User: The target is a hemerythrin HHE cation binding domain-containing protein from Maricaulis, possibly just one domain of it.

Target sequence: MFQDVDAFDHDEQALFSALDTALQDGLASPTGRSAYHRAMAALDQLVEDREERLYSPLAADPLTRDYISRLDGQIHGVSGRIDILRTHIELGLMSASENHADLDASLLRLVRQLRARFRREAVLIPVYAGWLDRSANLTEAAL

Starting binder sequence: DFEAAKKIIWRLLDILLDELERVEESGGEDDDEEIEEIGKKMIYFARRLAEVLREEARDERRRR

A model of the two together, with the target as the first chain:
């Protein structure tokens, strides 16, 4: 149970470490581009995992469903902005864009949007922990 | 009353979530400190909600 909470933190740390490398080295450099692609692969995996392990169980429970619905509405807006920024960066990298400063600025905006998403998700982690503990206690009471 | 406590905490989190969105949308680069403070308050109340959930479960066990 506590291991799941720690795993959420570890996945997030790996993502932002790769993003920090991409920002530091820049998208004009091969190492910066490599770090960017690693970050996006990590993001895709993290989003899928959180949907399955965090959002879906809390959305199914009447106790937490209304808050998850409200939070999910805001996250959809942030996710749309993230998708636009990813598309812009990736098209720029493929089309041999000469304005790498513009792509680096877009990357900084992307990192800010990801931080906004995870600020909201960080609220869910204590709620999820409390929900897990409640579920375990009800199961033991039944025995 | 556990239902009242949960309802109050959810309402506070919802208000803070709206305020967070407003500050982020106003778009100032200098808003990071305000965003951080709102985030800390949200985490605090999320932890309070988790404790209410745990306390409710303990109380249900005693009544069985």
């Amino acid at each position: 149970m506590f291991q799941d909470v720690d795993a959420f933190d570890h996945d997030e740390q790996a993502l932002f470490s790769a993003l920090d490398t991409a920002l530091q080295d820049g998208l004009a450099s091969p190492t910066g581009r490599s770090a960017y692609h690693r970050a996006m692969a990590a993001l895709d995996q993290l989003v899928e995992d959180r949907e399955e392990r965090l959002y879906s169980p809390l959305a199914a429970d009447p106790l937490t469903r209304d808050y998850i619905s409200r939070l999910d509405g805001q996250i959809h807006g942030v996710s749309g902005r993230i998708d636009i920024l990813r598309t812009h960066i990736e098209l720029g990298l493929m089309s041999a864009s000469e304005n790498h400063a513009d792509l680096d600025a877009s990357l900084l905006r992307l990192v800010r949007q990801l931080r906004a998403r995870f600020r909201r998700e960080a609220v869910l982690i204590p709620v999820y922990a409390g929900w897990l503990d409640r579920s375990a206690n009800l199961t033991e009471a039944a025995l | 009353d556990f239902e009242a406590a949960k309802k109050i905490i959810w309402r506070l989190l919802d208000i803070l979530l709206d305020e967070l969105e407003r500050v982020e949308e106003s778009g100032g680069e200098d808003d990071d400190e305000e965003i951080e403070e709102i985030g800390k308050k949200m985490i605090y109340f999320a932890r309070r909600l988790a404790e209410v959930l745990r306390e409710e479960a303990r109380d249900e066990r005693r009544r069985r």

Where do they meet?

Model: The binder's two helices lie across a mostly helical site. There the target offers nonpolar side chains, including Tyr67, Leu71, Val123 and Pro126, among the positively charged Arg70, Arg119, Arg120 and Arg134. All structures and binding effects here are computed, not measured. Each variant is compared with the reference, the best design so far.

User: How does L53V change predicted affinity for the target?

Model: It probably lowers it. The binder's Leu53, on helix 2, rests against the target's Gly130, Trp131 and Arg134. Valine is shorter and less suited to a helix, so it may fill that space poorly, but this variant has no reliable pose to check.

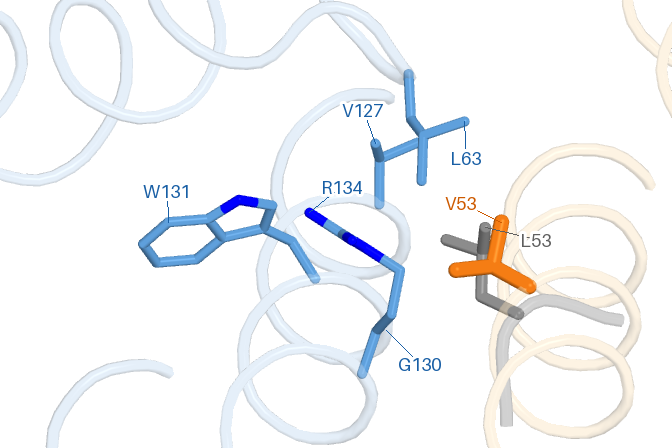
L53V near the target's Gly130, Trp131 and Arg134, with the old side chain gray, the new one orange and target residues blue. Here and below, any dashes link polar atoms that lie close in one sampled model; the discussion ignores those that don't recur across predictions.

User: For E24I, which way does predicted binding move?

Model: Sharply downward. Glu24, on the binder's helix 1, forms salt bridges with the target's Arg119 and Arg120. Isoleucine cannot pair with those charges, a likely cause, although the resulting pose is too uncertain to interpret.

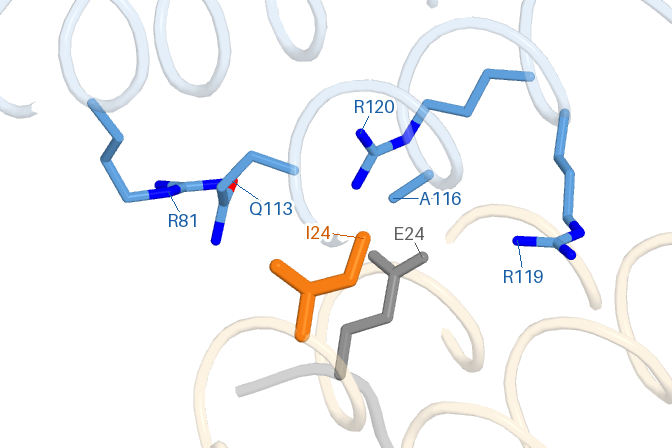
E24I beside the target's Arg119 and Arg120.

User: Is the L53F variant predicted to bind more strongly or more weakly?

Model: More strongly. The binder's Phe53 keeps leucine's contacts and also reaches the target's loop residues Leu63 and Thr64. Elsewhere, binder Leu17 gains target Tyr67, while binder Leu49 loses target Val127. Taken with the valine result, this suggests a space that favors a large hydrophobic group. L53F enters the reference.

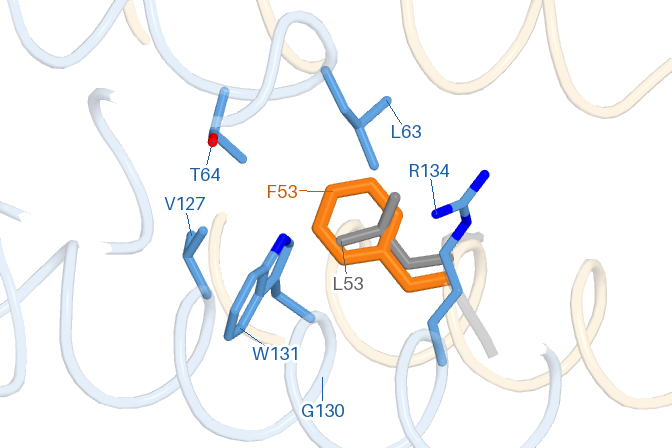
L53F among the target's Leu63, Thr64, Gly130, Trp131 and Arg134.

User: How does A57G fare against the reference?

Model: It is predicted to fare better. The binder's Ala57, on helix 2, lies against the target's Arg134 and Asn137, which glycine only grazes. Meanwhile, binder Arg54, Glu56 and Arg61 gain packing against target Gly130, Arg134 and Glu140, respectively. Glycine usually destabilizes helices, but removing the methyl group may let this one settle closer. A57G is carried forward.

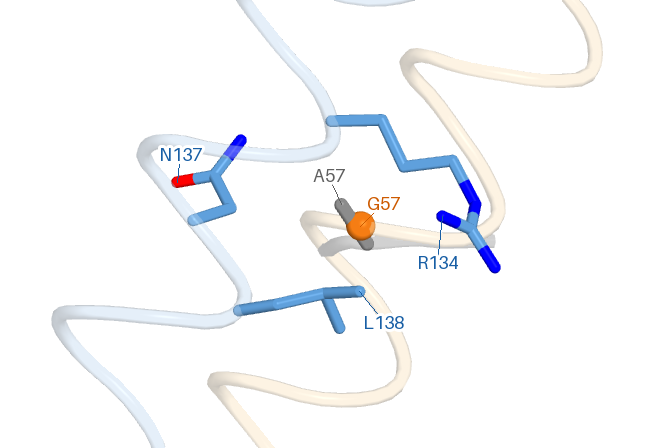
A57G opposite the target's Arg134, Asn137 and Leu138.

User: What does E21N do to affinity?

Model: It probably leaves it about unchanged. Glu21, on the binder's helix 1, touches and hydrogen-bonds to the target's Gln74. Asparagine keeps that bond and adds one to target Arg120, but binder Leu17 loses its Tyr67 contact and its backbone bond to Gln74. These changes may cancel, and the reference keeps Glu21.

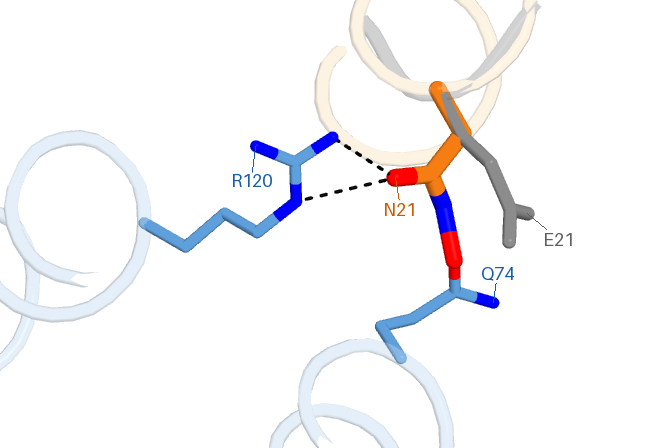
E21N with the target's Gln74 and Arg120.

User: In which direction does E25L shift binding?

Model: Downward, by prediction. Neither glutamate nor leucine at this helix 1 position makes a lasting target contact, and binder Leu49 even regains target Val127. The contacts do not explain the decline.

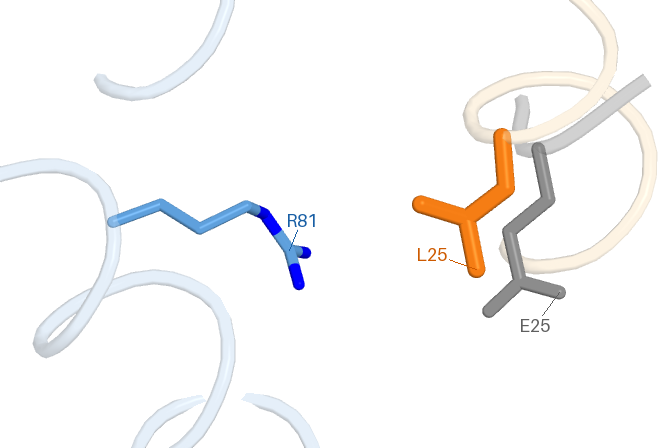
E25L with the target's Arg81.

User: With L17Y and R61M together, is binding stronger or weaker?

Model: Weaker, in the model. The binder's Leu17 nestles among the target's Tyr67, Arg70, Leu71, Gln74 and Arg120. Tyrosine gives up Tyr67 and Arg70, reaches Val123 and hydrogen-bonds to the Arg120 backbone. On binder helix 2, Met61 touches target Asn137 where arginine touches Glu140. The ring may displace helix 1, since binder Trp10 and Leu13 also lose contacts, but the mutations' effects cannot be separated.

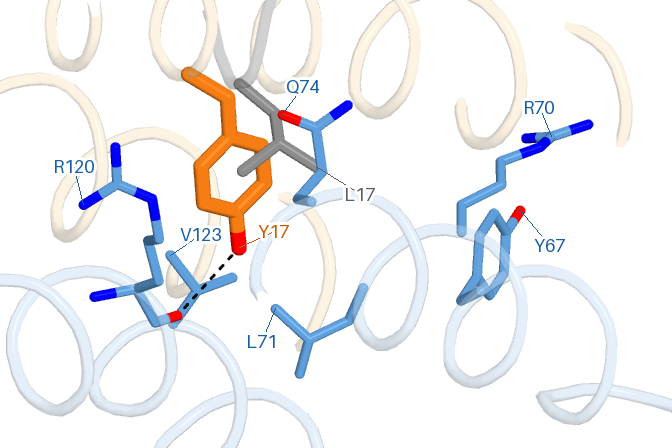
L17Y among the target's Tyr67, Arg70, Leu71, Gln74, Arg120 and Val123.

User: How does the variant with R54Y and R58Q compare?

Model: It is expected to fare far worse. Arg54, on the binder's helix 2, contacts the target's Gly130 and forms a salt bridge with Asp133; tyrosine merely leans on Asp133. Binder Gln58 hydrogen-bonds to target Asn137, which Arg58 hardly reaches. The lost charge pair is a plausible cause, though neither mutation appears alone.

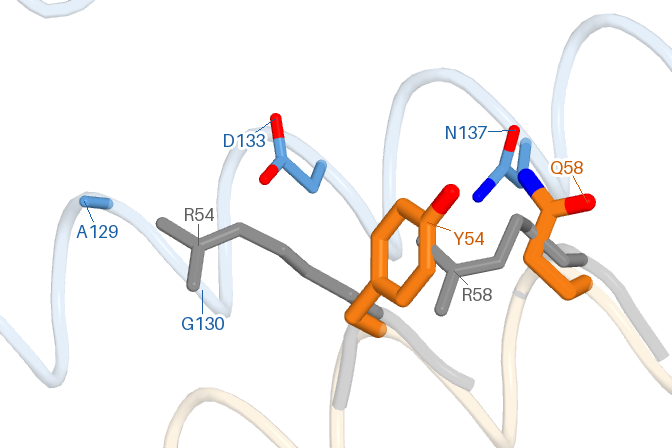
R54Y and R58Q near the target's Gly130, Asp133 and Asn137.

User: How does D18E affect affinity?

Model: It probably lowers it. Aspartate and glutamate at this position on the binder's helix 1 both form a salt bridge with the target's Arg70. The longer chain may fit less comfortably, but the contacts show no clear reason.

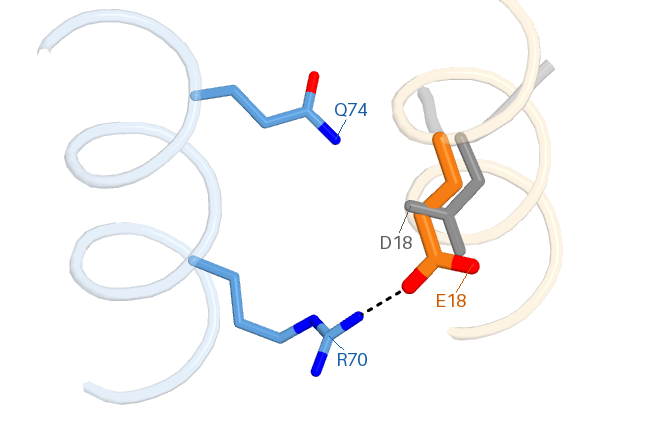
D18E beside the target's Arg70 and Gln74.

User: Does E56R send binding up or down?

Model: Steeply down, according to the prediction. The binder's Glu56, on helix 2, lies along the target's Arg134 and pairs with its charge. Arginine puts positive against positive and scarcely makes contact. Binder Glu60 takes over the salt bridge, apparently without making up the loss, and binder Leu17 loses target Tyr67 and Arg120.

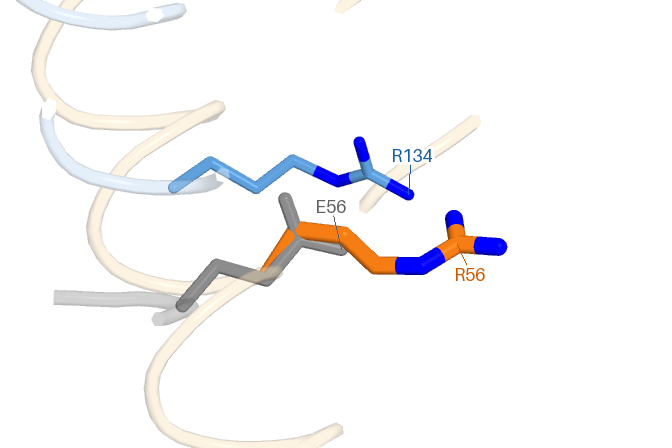
E56R facing the target's Arg134.

User: Stronger or weaker for A46L?

Model: Predicted to be much weaker. The binder's Ala46, on helix 2, sits against the target's Val123 and Pro126. No dependable pose emerges with leucine, so crowding is an inference: there may be room for little more than a methyl group.

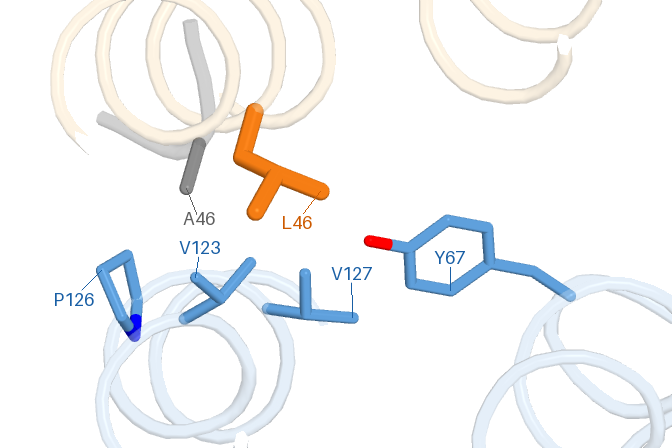
A46L near the target's Val123, Pro126 and Val127.

User: How does the A50W variant do against the target?

Model: Far worse, as modelled. Ala50, a helical turn further along the binder, just brushes the target's Pro126 and Gly130. Tryptophan reaches target Phe2, Ala129 and Gly130 and hydrogen-bonds to the Ala129 backbone. However, binder Lys6, Leu17 and Phe53 lose target Leu63, Arg120 and Trp131, respectively. The bulky ring seems to win local contacts by disturbing the wider fit.

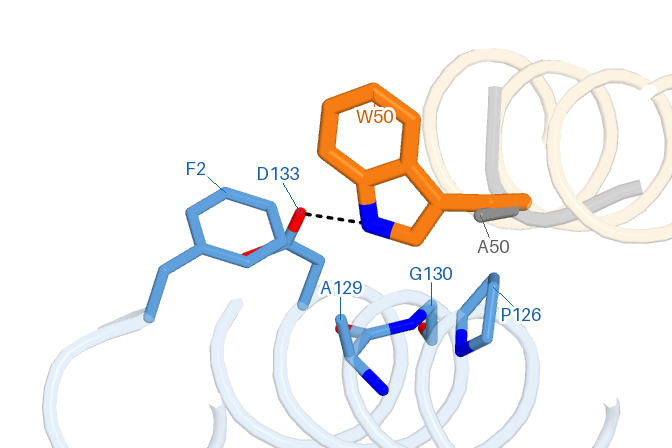
A50W with the target's Phe2, Pro126, Ala129 and Gly130.

User: How do E29G and I43V together change affinity?

Model: They probably lower it. Glycine removes the salt bridge from the binder's loop residue Glu29 to the target's Arg112. On helix 2, the binder's Ile43 spans target Ala122 and Val123, while the shorter valine reaches only Ala122. Several helix 1 contacts also disappear. Either mutation could contribute.

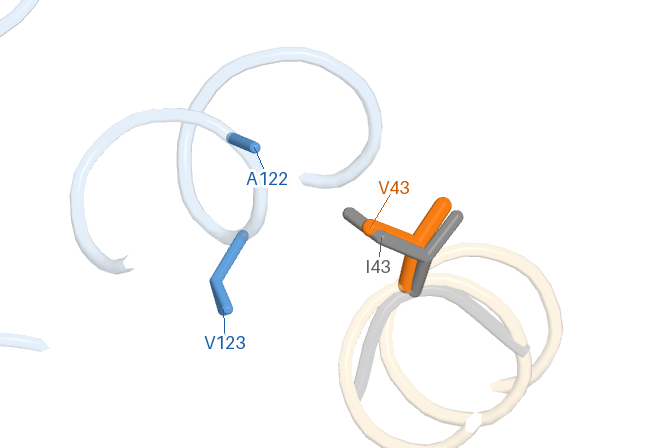
I43V against the target's Ala122 and Val123.

User: For E36D with R64S, what is the direction of any change in binding?

Model: Upward, in the prediction. Position 36, on the binder's helix 2, makes no persistent target contact with either acid. At the binder's C-terminus, Ser64 settles against the target's Ala141, which arginine only skims. A small residue may tuck in more easily, but the gain belongs to the pair. Both mutations join the reference.

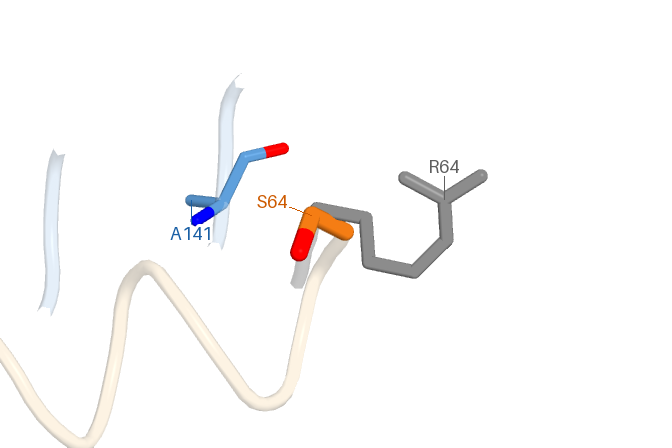
R64S beside the target's Ala141.

User: Is the variant with D36E and I43V stronger or weaker?

Model: Weaker, computationally. The binder's restored Glu36 still has no steady partner, and Val43 again loses the target's Val123. Binder Arg61 gains a salt bridge with target Glu140, apparently too little to compensate. Both variants containing Val43 decline, which hints that isoleucine's reach matters, though each carries another mutation.

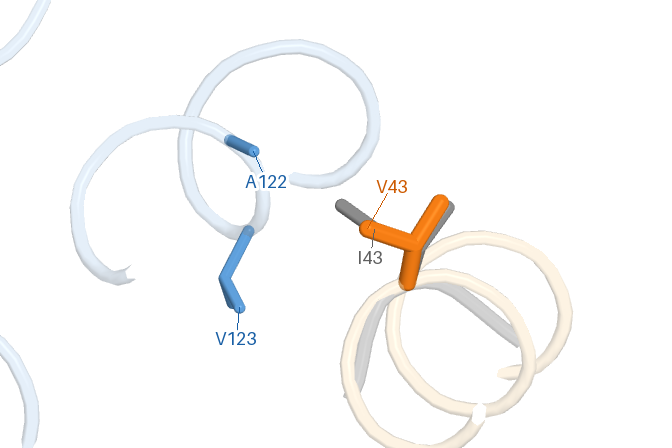
I43V with the target's Ala122 and Val123.

User: How do L13V and E21D fare together?

Model: They are predicted to fare worse. On the binder's helix 1, Leu13 rests on the target's Tyr67, whereas valine only grazes Val123. Binder Asp21 keeps the hydrogen bond to target Gln74 and adds a salt bridge with Arg120. Binder Lys6 and Trp10 lose their hold on the target's Leu63–Thr64 loop. Shortening both side chains may shift the helix, with neither singled out as the cause.

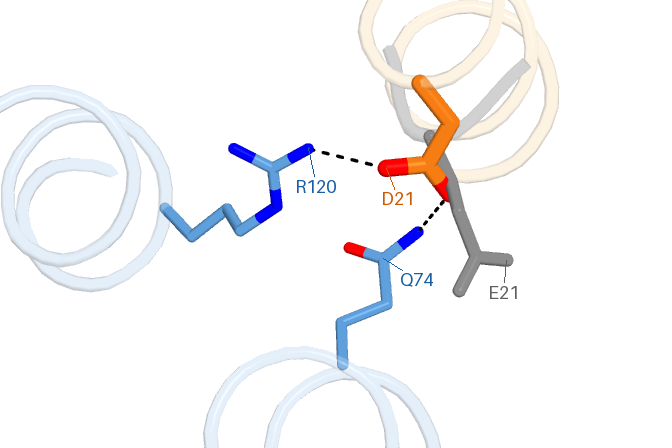
E21D with the target's Gln74 and Arg120.

User: What happens to affinity with L17F?

Model: It probably falls. The binder's Phe17 keeps the target's Gln74 and Arg120 and adds Val123, but loses Tyr67, Arg70 and Leu71, along with the backbone bond to Gln74. Binder Lys6 and Trp10 again release the target loop. The resemblance to the tyrosine variant suggests that leucine's branched shape fits here better than a flat ring.

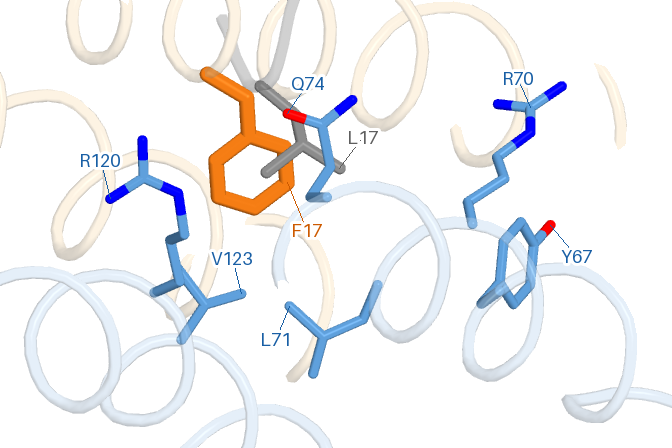
L17F among the target's Tyr67, Arg70, Leu71, Gln74, Arg120 and Val123.

User: Which way do E56F and S64A move binding?

Model: Strongly downward, by prediction. The binder's Phe56 still lies against the target's Arg134 but cannot form the salt bridge, which again passes to binder Glu60. Binder Ala64 loses target Ala141. The mutations are not separated here, but the E56R result supports a preference for negative charge at position 56.

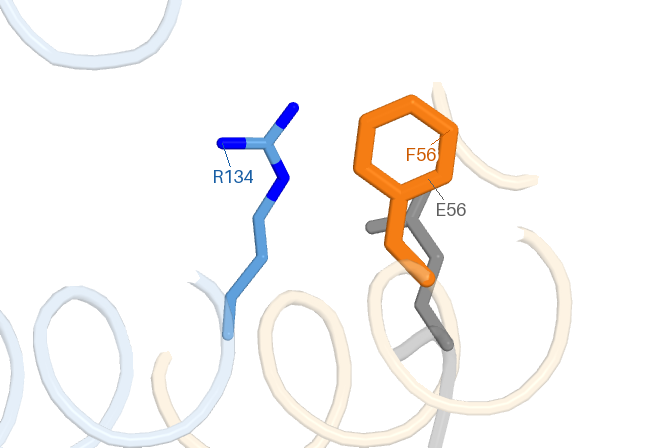
E56F facing the target's Arg134.

User: Which design comes out best overall?

Model: The one carrying E36D, L53F, A57G and R64S. Its predicted binding is far better than the starting design's, and its interface is modelled with confidence.

Final sequence: DFEAAKKIIWRLLDILLDELERVEESGGEDDDEEIDEIGKKMIYFARRLAEVFREEGRDERRRS

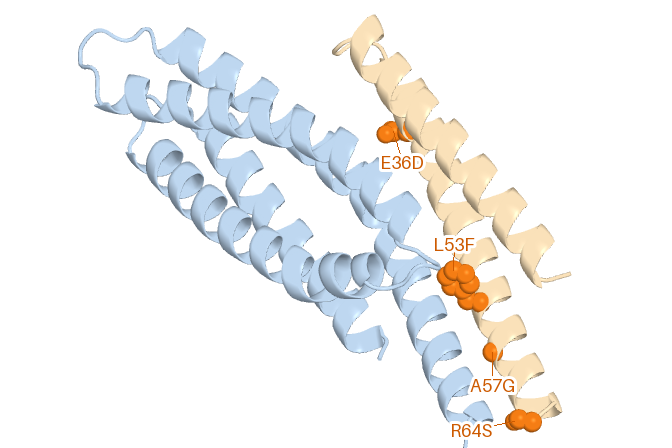
The final complex, with the target pale blue, the binder pale orange and side chains that differ from the start as orange spheres.

User: What does this target want from a binder?

Model: The predictions favor hydrophobic side chains sized to their spaces. On the binder, that means Trp10 and Leu13 against target Tyr67, Leu17 beside Leu71, probably Ile43 across Ala122 and Val123, and Phe53 between the Leu63–Thr64 loop and Trp131. Where helix 2 runs close to the target, they favor small residues: Ala46, Ala50 and Gly57.

They also favor complementary charges, with binder Glu24 facing target Arg119 and Arg120, Glu56 facing Arg134, Asp14 and Asp18 facing Arg70, and probably Arg54 facing Asp133. Binder position 21 tolerates glutamate or asparagine as a partner for target Gln74, while Asp36 and Ser64 are supported only as a pair.

The predictions argue against rings at binder position 17, bulk at 46 or 50, valine at 53, and removing the acids at 24 or 56. Even mild or non-contacting changes, such as D18E and E25L, can lower predicted binding.